Target, an acyl-CoA thioesterase from an unclassified Leptolyngbya: MKRIYHHEFVVPPEVVDGNGHVNNVAYVQWMQDVAIAHATHVGCTAATQTLGATWVARSHQITYLRPAFGGDRLRLSTWVTTLRKARSTRQYKFLRLCDDTVLSTGATDWVFVDAITHRPRSIPAAVSGCFELVSVAPDP

Starting binder, a 63-residue minibinder: QKTFKFRFIPPLPGDDNDDDENDDKDLERFYKFLKSLGGNANQDSLLQFFKKQAKEAQEKYGF

Structure prediction before any mutation:
Amino acid sequence: MKRIYHHEFVVPPEVVDGNGHVNNVAYVQWMQDVAIAHATHVGCTAATQTLGATWVARSHQITYLRPAFGGDRLRLSTWVTTLRKARSTRQYKFLRLCDDTVLSTGATDWVFVDAITHRPRSIPAAVSGCFELVSVAPDP
Amino acid sequence: QKTFKFRFIPPLPGDDNDDDENDDKDLERFYKFLKSLGGNANQDSLLQFFKKQAKEAQEKYGF
Repeated sequence: MKRIYHHEFVVPPEVVDGNGHVNNVAYVQWMQDVAIAHATHVGCTAATQTLGATWVARSHQITYLRPAFGGDRLRLSTWVTTLRKARSTRQYKFLRLCDDTVLSTGATDWVFVDAITHRPRSIPAAVSGCFELVSVAPDP
Repeated sequence: QKTFKFRFIPPLPGDDNDDDENDDKDLERFYKFLKSLGGNANQDSLLQFFKKQAKEAQEKYGF
């Protein structure tokens, strides 16, 4: 069981703009993908589906510190900081591996909802028990 | 350094504290928003909406 989930990848050319920089839209896609991967890895996705529920993102926050370039090898790390009522806050860190530079950080506000009605639902223990909460971002 | 926040509806006043009453009202507003989307209230459609906001921010601020 992982408190902090890591995904390493090389920045592909299709997300690089004409200046050689990663377009910032790609970060939103990467954040959602890694959040789902973490949830699936710890059994949250299956538990949520069994309960007739789903997760929807209410907001994303992204802080851009340094540009990413095509060919950079990144480690995207993610962890859950809070789980209460129908809401969960997830955080992200994008690290360039060659020089340990933090390129970006992010946060997502997730809402647990009924899969059919989309009514927010309290997060049951079967779902919340999949995660160990983290209050401090990991060191590189 | 630039920080951007993408969301569907503006936060209620005091939304950044632990007030349970504001959380309930905020979730009700979000629920009403999701209902207004009908069949588009799914992860993929919401993702495209966030990506559109990120693209608009990039065009406006150069990030």

The site centers on a target strand running from Thr54 to Tyr64, whose far end pairs with the binder's opening strand. The binder's first helix lies against basic target residues (Arg58, Arg84, Lys85, Arg87) and the loop around His118. Its second helix meets the target helix bearing Val25, Val28, Gln29 and Gln32.

All structures and outcomes here come from prediction, and none from measurement. Each variant is compared with the template, the best design so far, which at first is the starting binder.

## Position 47

What does L47H do in the binder's second helix? The variant scores level with the template. Histidine covers the same target residues as leucine (Val28, Gln29 and Gln32) and adds a hydrogen bond to Gln29. This partly polar patch seems to accept either side chain, and the template stays.

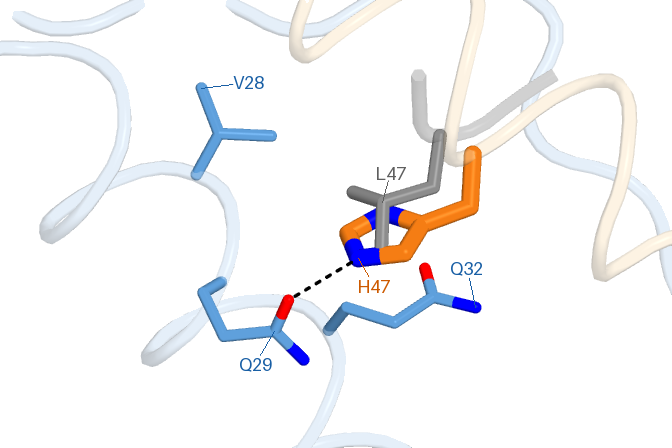
L47H beside target Val28, Gln29 and Gln32, with the old side chain gray, the new one orange and the target's residues blue. Throughout, dashed lines are the polar contacts of just the one model drawn; the text counts only contacts that most of the models share.

## Position 23

Does a longer acid in the first helix, D23E, matter? It makes no real difference in silico. Aspartate forms salt bridges with target Arg84 and Arg87, whereas glutamate pairs with Arg58 and Arg87, and binder Asp26 loses its bridge to Arg87. The charges appear merely to change partners.

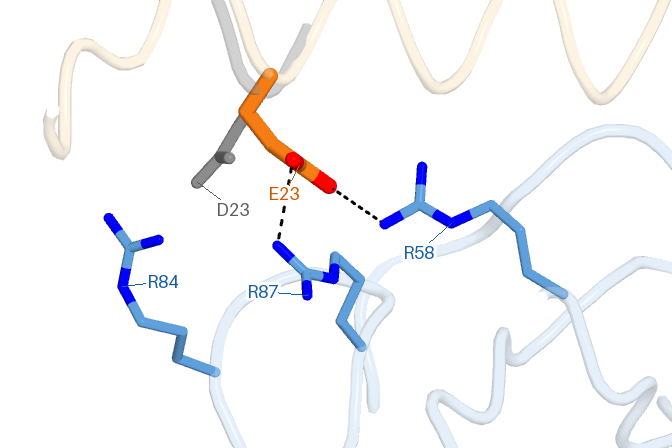
D23E with target Arg58, Arg84 and Arg87.

## Position 31

How does a larger ring, Y31W, fare? It ties with the template. Tryptophan rests on target His118, Arg119 and Pro120 as tyrosine does, and adds a hydrogen bond to the Thr117 backbone. Either aromatic seems adequate for covering this loop.

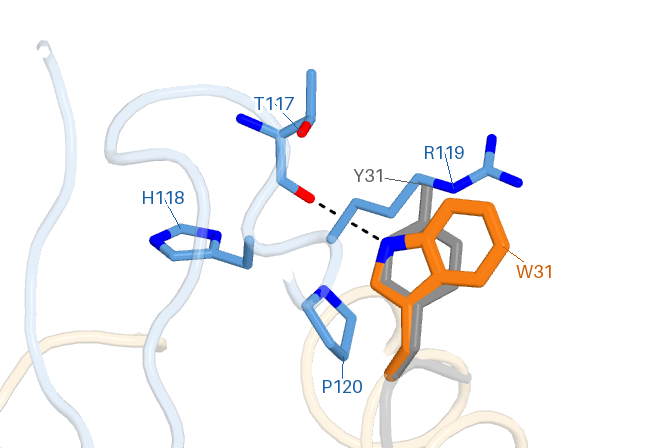
Y31W against target Thr117, His118, Arg119 and Pro120.

## Position 20

What happens when D20W trades a charge for bulk? The score holds steady. Salt bridges to target Arg84 and Lys85 give way to tryptophan lying against Arg84. Rings often sit well on arginine, so the new contact may compensate, or the bridges may be worth little.

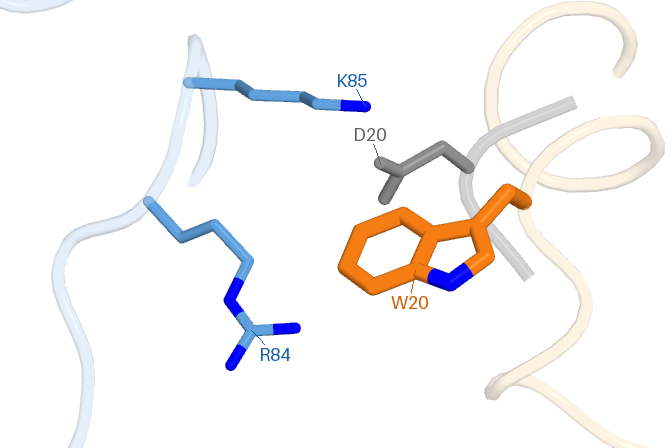
D20W near target Arg84 and Lys85.

## Position 24

And if D24T removes another acid from the first helix? The variant scores about the same as the template. Binder Asp24 only grazes target Lys85, and threonine makes no lasting contact, so there is probably little to lose.

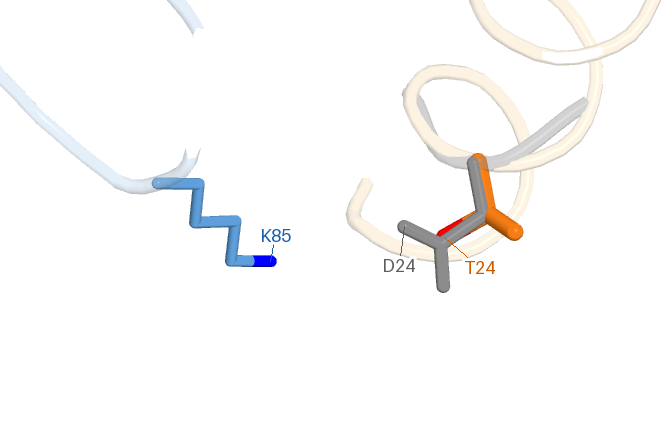
D24T near target Lys85.

## Position 2

Does the binder's strand respond to K2Q? Not noticeably, in silico. Both residues hydrogen-bond to target Tyr64 from backbone to backbone, a contact that does not call on the side chain.

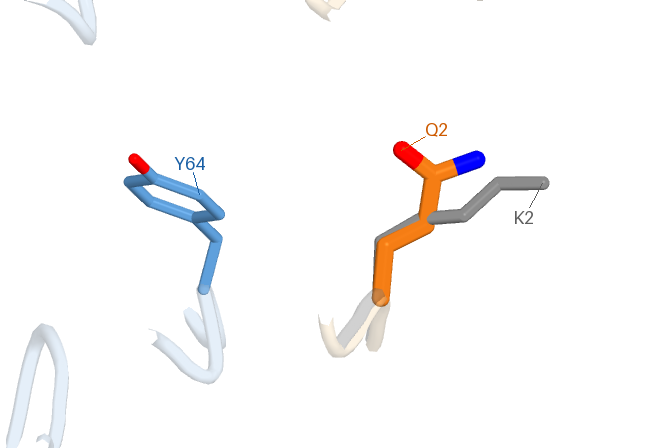
K2Q beside target Tyr64.

## Positions 5, 43 and 50

What comes of K5T+Q43H+F50Q? This variant scores below the template. Binder Phe50 lies across target Ala57 through His60, while glutamine keeps only the two ends of that stretch, hydrogen-bonding to both. Binder His43 gives up a bond to the target's Trp55 backbone for one to Gln32, and binder Thr5 loses the packing on target Gln61.

New hydrogen bonds may be poor payment for a broad ring, but the three swaps cannot be judged separately.

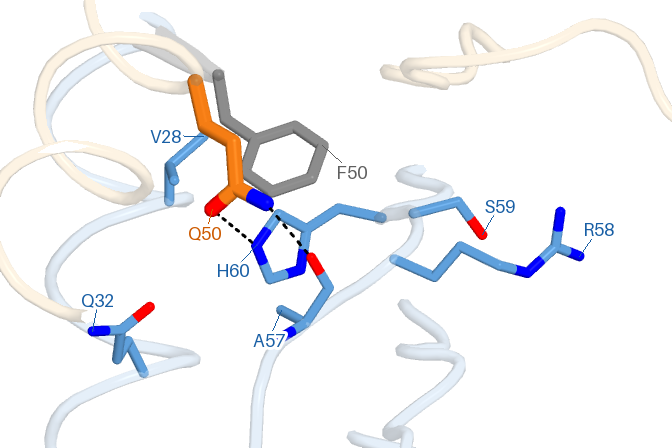
F50Q with target Val28, Gln32 and Ala57 through His60.

## Position 51

How does K51I play out in the second helix? It matches the template's score. Lysine lies along target Val25 and Val28 and hydrogen-bonds to Gln29. Isoleucine retains only Val28, which suggests that a good hydrophobic contact can stand in for the polar one.

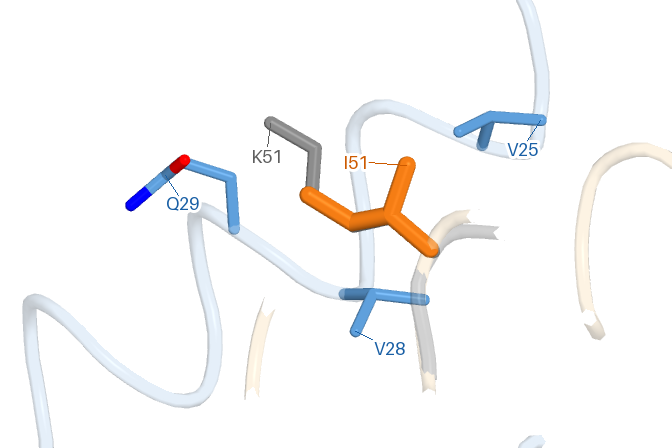
K51I facing target Val25, Val28 and Gln29.

## Position 15

Does reversing a charge with D15K register? The score is essentially unchanged. This binder loop residue only brushes target Arg58 and Arg87 as aspartate and has no steady partner as lysine. It is probably too peripheral for its charge to count.

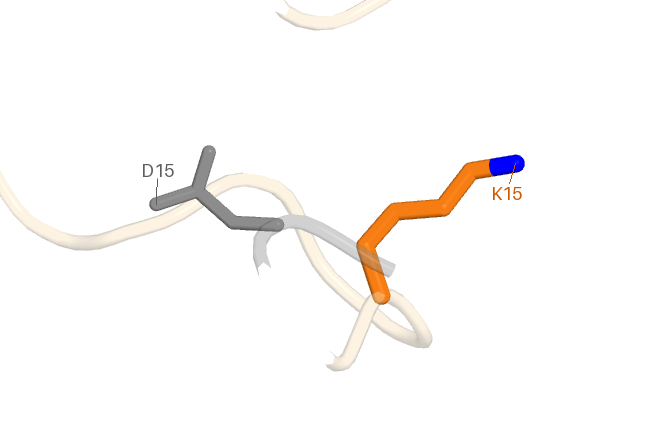
D15K, with the old binder laid onto the new pose and no target residue near enough to draw.

## Positions 2, 47 and 50

Where does K2V+L47H+F50L land? Far below the template. Binder Val2 keeps the backbone bond to target Tyr64, and His47 makes the contacts it made as a harmless single swap. Binder Leu50, however, reaches target Ala57 and His60 but misses Arg58 and Ser59. The lost ring is the likeliest cause, though the valine or the combination could contribute.

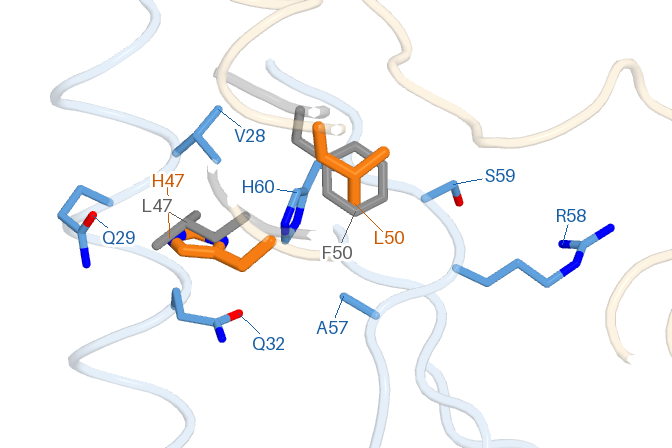
F50L and L47H with target Val28, Gln29, Gln32 and Ala57 through His60.

## Valine at 51

What about K51V, one carbon smaller than isoleucine? It underperforms the template in silico. Valine touches only target Val25, losing both Val28 and the bond to Gln29. Isoleucine gives up that bond without penalty, so valine's shorter reach is the more plausible problem.

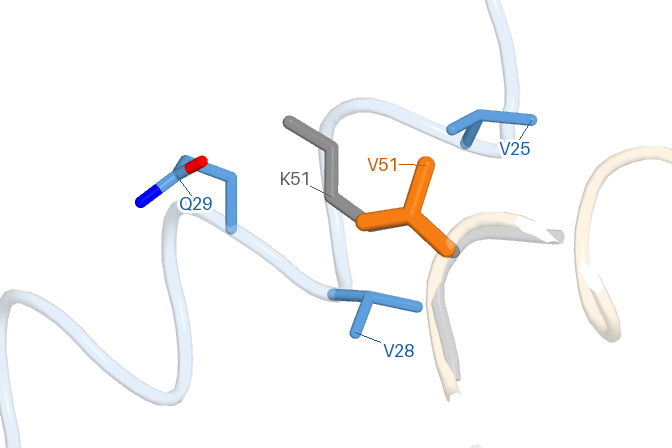
K51V facing target Val25, Val28 and Gln29.

## Positions 47, 50 and 63

How does L47H+F50L+F63Y compare? It scores below the template. Binder His47 again bonds to target Gln29, and Leu50 again misses target Arg58 and Ser59. At the binder's tail, Tyr63 adds a backbone bond with target Asn24 and packs on target Tyr64.

The drop is smaller than with K2V+L47H+F50L, which could reflect either the tyrosine or the retained binder Lys2. Every variant lacking Phe50 has fallen behind, although none changes it alone.

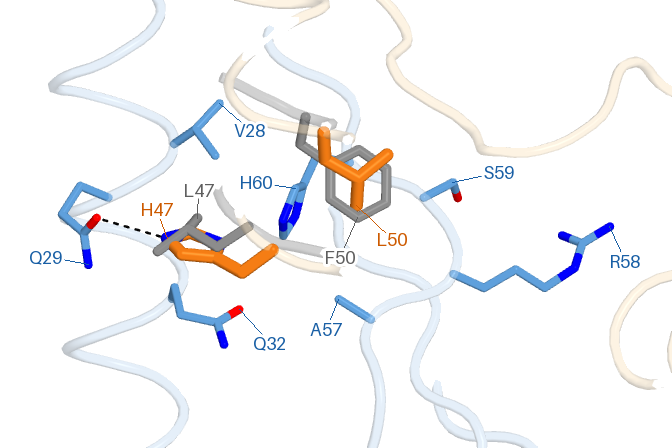
F50L and L47H, in the variant that also carries F63Y, with target Val28, Gln29, Gln32 and Ala57 through His60.

## Serine at 24

Is D24S any different from the threonine swap? No, it too scores on a par with the template. Serine has no steady target contact, and binder Asp20 loses its bridge to target Arg84 while binder Tyr31 gains a hydrogen bond to target Arg119. This edge of the interface seems forgiving.

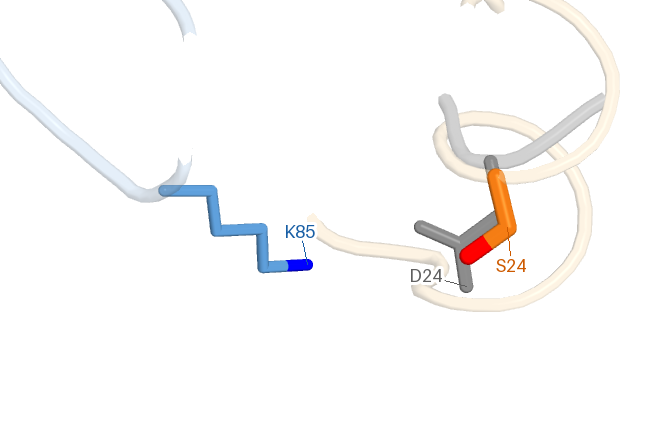
D24S near target Lys85.

## Positions 20, 24 and 46

What follows from D20E+D24N+L46D? The variant underperforms by a wide margin in silico. Binder Glu20 keeps the bridge to target Lys85 but not Arg84, and binder Asn24 has no stable partner. Binder Asp46 puts a charge against target Val56, where leucine sat, and hydrogen-bonds to the Ala57 backbone. Nearby, binder Gln43 loses its bond to target Trp55.

Positions 20 and 24 have tolerated other swaps, so suspicion falls on L46D. Stripping water from an acid to press it against a hydrophobic residue is generally costly.

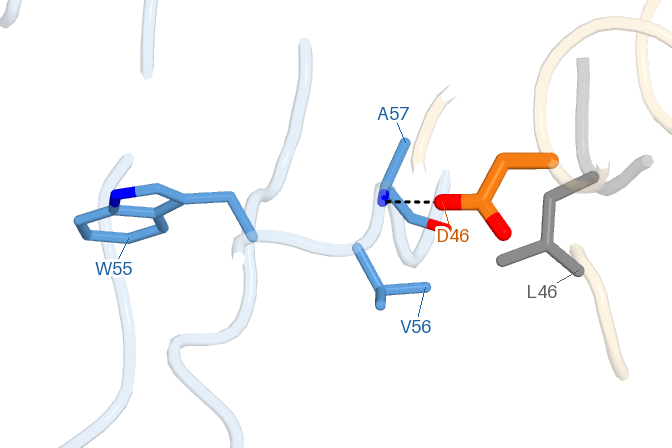
L46D with target Trp55, Val56 and Ala57.

## Position 5

What does K5N do on the binder's strand? It outperforms the template in silico. Lysine merely rests on target Gln61, while asparagine both packs on it and hydrogen-bonds to it. Next door, binder Phe6 gains contact with target Ile62. Two amides pairing across neighboring strands plausibly firm up this edge, and K5N joins the template.

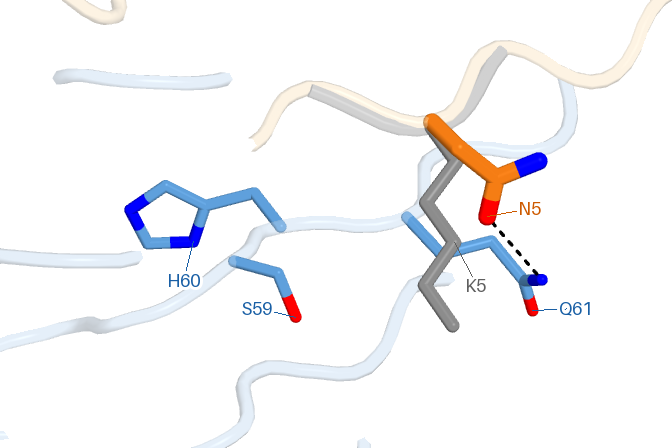
K5N beside target Ser59, His60 and Gln61.

## Asparagine at 51

How does the same substitution fare in the second helix, as K51N? It scores far below the new template. Here binder Lys51 touches target Val25 and bonds to Gln29, and asparagine keeps only Val25. Like valine, it reaches neither Val28 nor Gln29. Its polarity and weak preference for helices may add to the cost, since the contacts alone do not explain so large a fall.

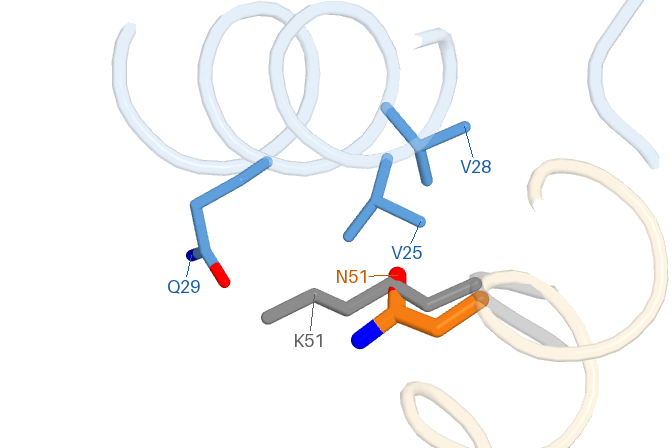
K51N facing target Val25, Val28 and Gln29.

## Positions 26, 47 and 51

What is the effect of D26E+L47H+K51L? Together they score above the template. Binder Glu26 keeps the salt bridge to target Arg58 and drops the one to Arg87. Binder His47 brings its hydrogen bond to target Gln29, while Leu51 gives up lysine's bond to that residue, leaves Val25, and packs on Val28 and Gln29.

One reading is that the two share the work, with histidine supplying the polar contact and leucine the hydrophobic cover. No single swap can take the credit, and all three enter the template.

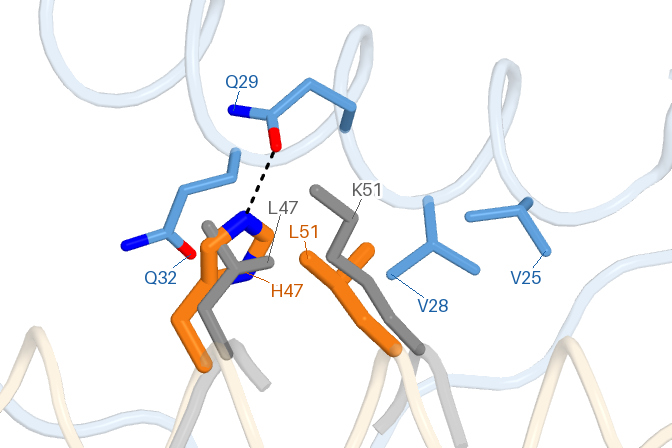
L47H and K51L with target Val25, Val28, Gln29 and Gln32.

## Position 8

Does F8M, just past the binder's strand, change anything? The variant scores even with the template. Phenylalanine hardly reaches target Ala57 and Arg58, whereas methionine packs on Arg58 and makes a backbone bond with it. Binder Arg7 also no longer sits close to that like charge. The contacts do not explain why no gain follows, and Phe8 stays.

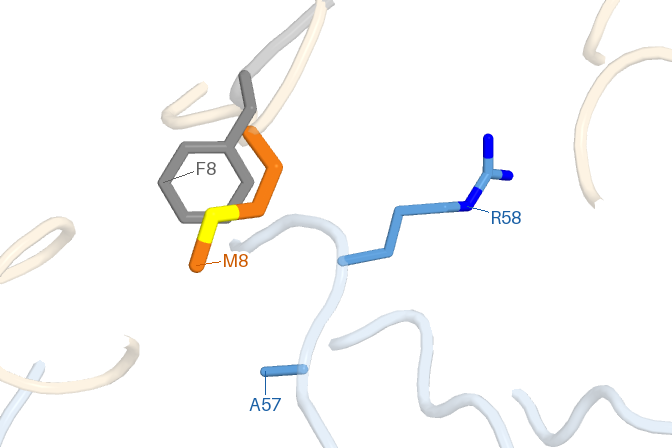
F8M beside target Ala57 and Arg58.

## Position 63

What does F63Y do on its own? It outperforms the template in silico. Binder Phe63 packs on target Asn24 and Tyr64. Tyrosine keeps Tyr64, adds His21 and forms backbone hydrogen bonds with Asn24, so it appears to anchor the binder's tail more firmly.

The swap is kept. Its earlier appearance in L47H+F50L+F63Y shows how a useful change can hide inside a losing combination.

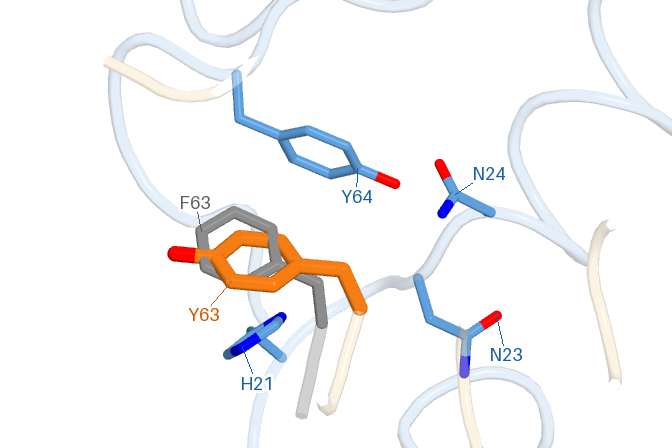
F63Y with target His21, Asn23, Asn24 and Tyr64.

## What the target wants

The best design overall carries K5N+D26E+L47H+K51L+F63Y. It scores far above the starting binder, and its interface is predicted with confidence.

Final sequence: QKTFNFRFIPPLPGDDNDDDENDDKELERFYKFLKSLGGNANQDSLHQFFLKQAKEAQEKYGY

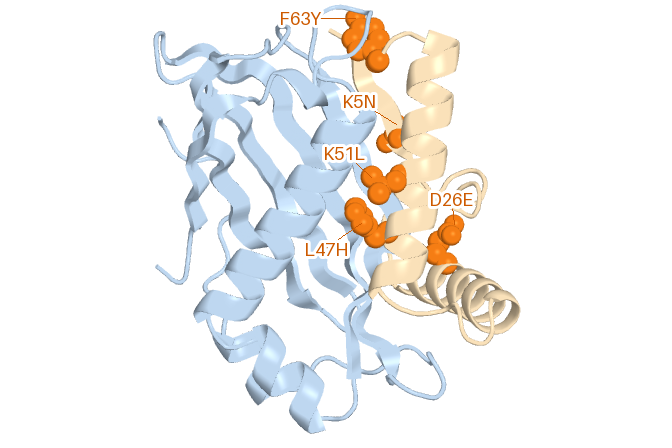
The final complex, with the target pale blue, the binder pale orange and the side chains that differ from the start shown as orange spheres.

The predictions favor a binder strand whose residues 2, 4 and 6 pair through the backbone with target Tyr64, Ile62 and His60, with asparagine at binder position 5 to meet target Gln61. At the other end of the chain, they prefer tyrosine to phenylalanine at position 63, beside target His21, Asn24 and Tyr64.

In the second helix, the modelled interface appears to rest on an aromatic ring at 50, spanning target Ala57 through His60, and a hydrophobic residue at 46, on target Val56. Both lessons are inferred from combined swaps. Position 51 does best with a side chain that can reach target Val28 or Gln29, and leucine there, with histidine at 47, is part of the best design.

The first helix keeps acids facing the target's arginines and lysine, and an aromatic at 31 on the His118 loop. Binder Leu27 and Phe30 pack on target Val111 but are never varied. Positions 15, 20, 23 and 24 each tolerate the single swaps tried and offer no predicted gain.

The predictions argue against valine or asparagine at 51 and, less directly, against an acid at 46 or giving up the ring at 50. They suggest that an extra hydrogen bond is no guarantee of improvement, and is most useful when the packing around it is preserved.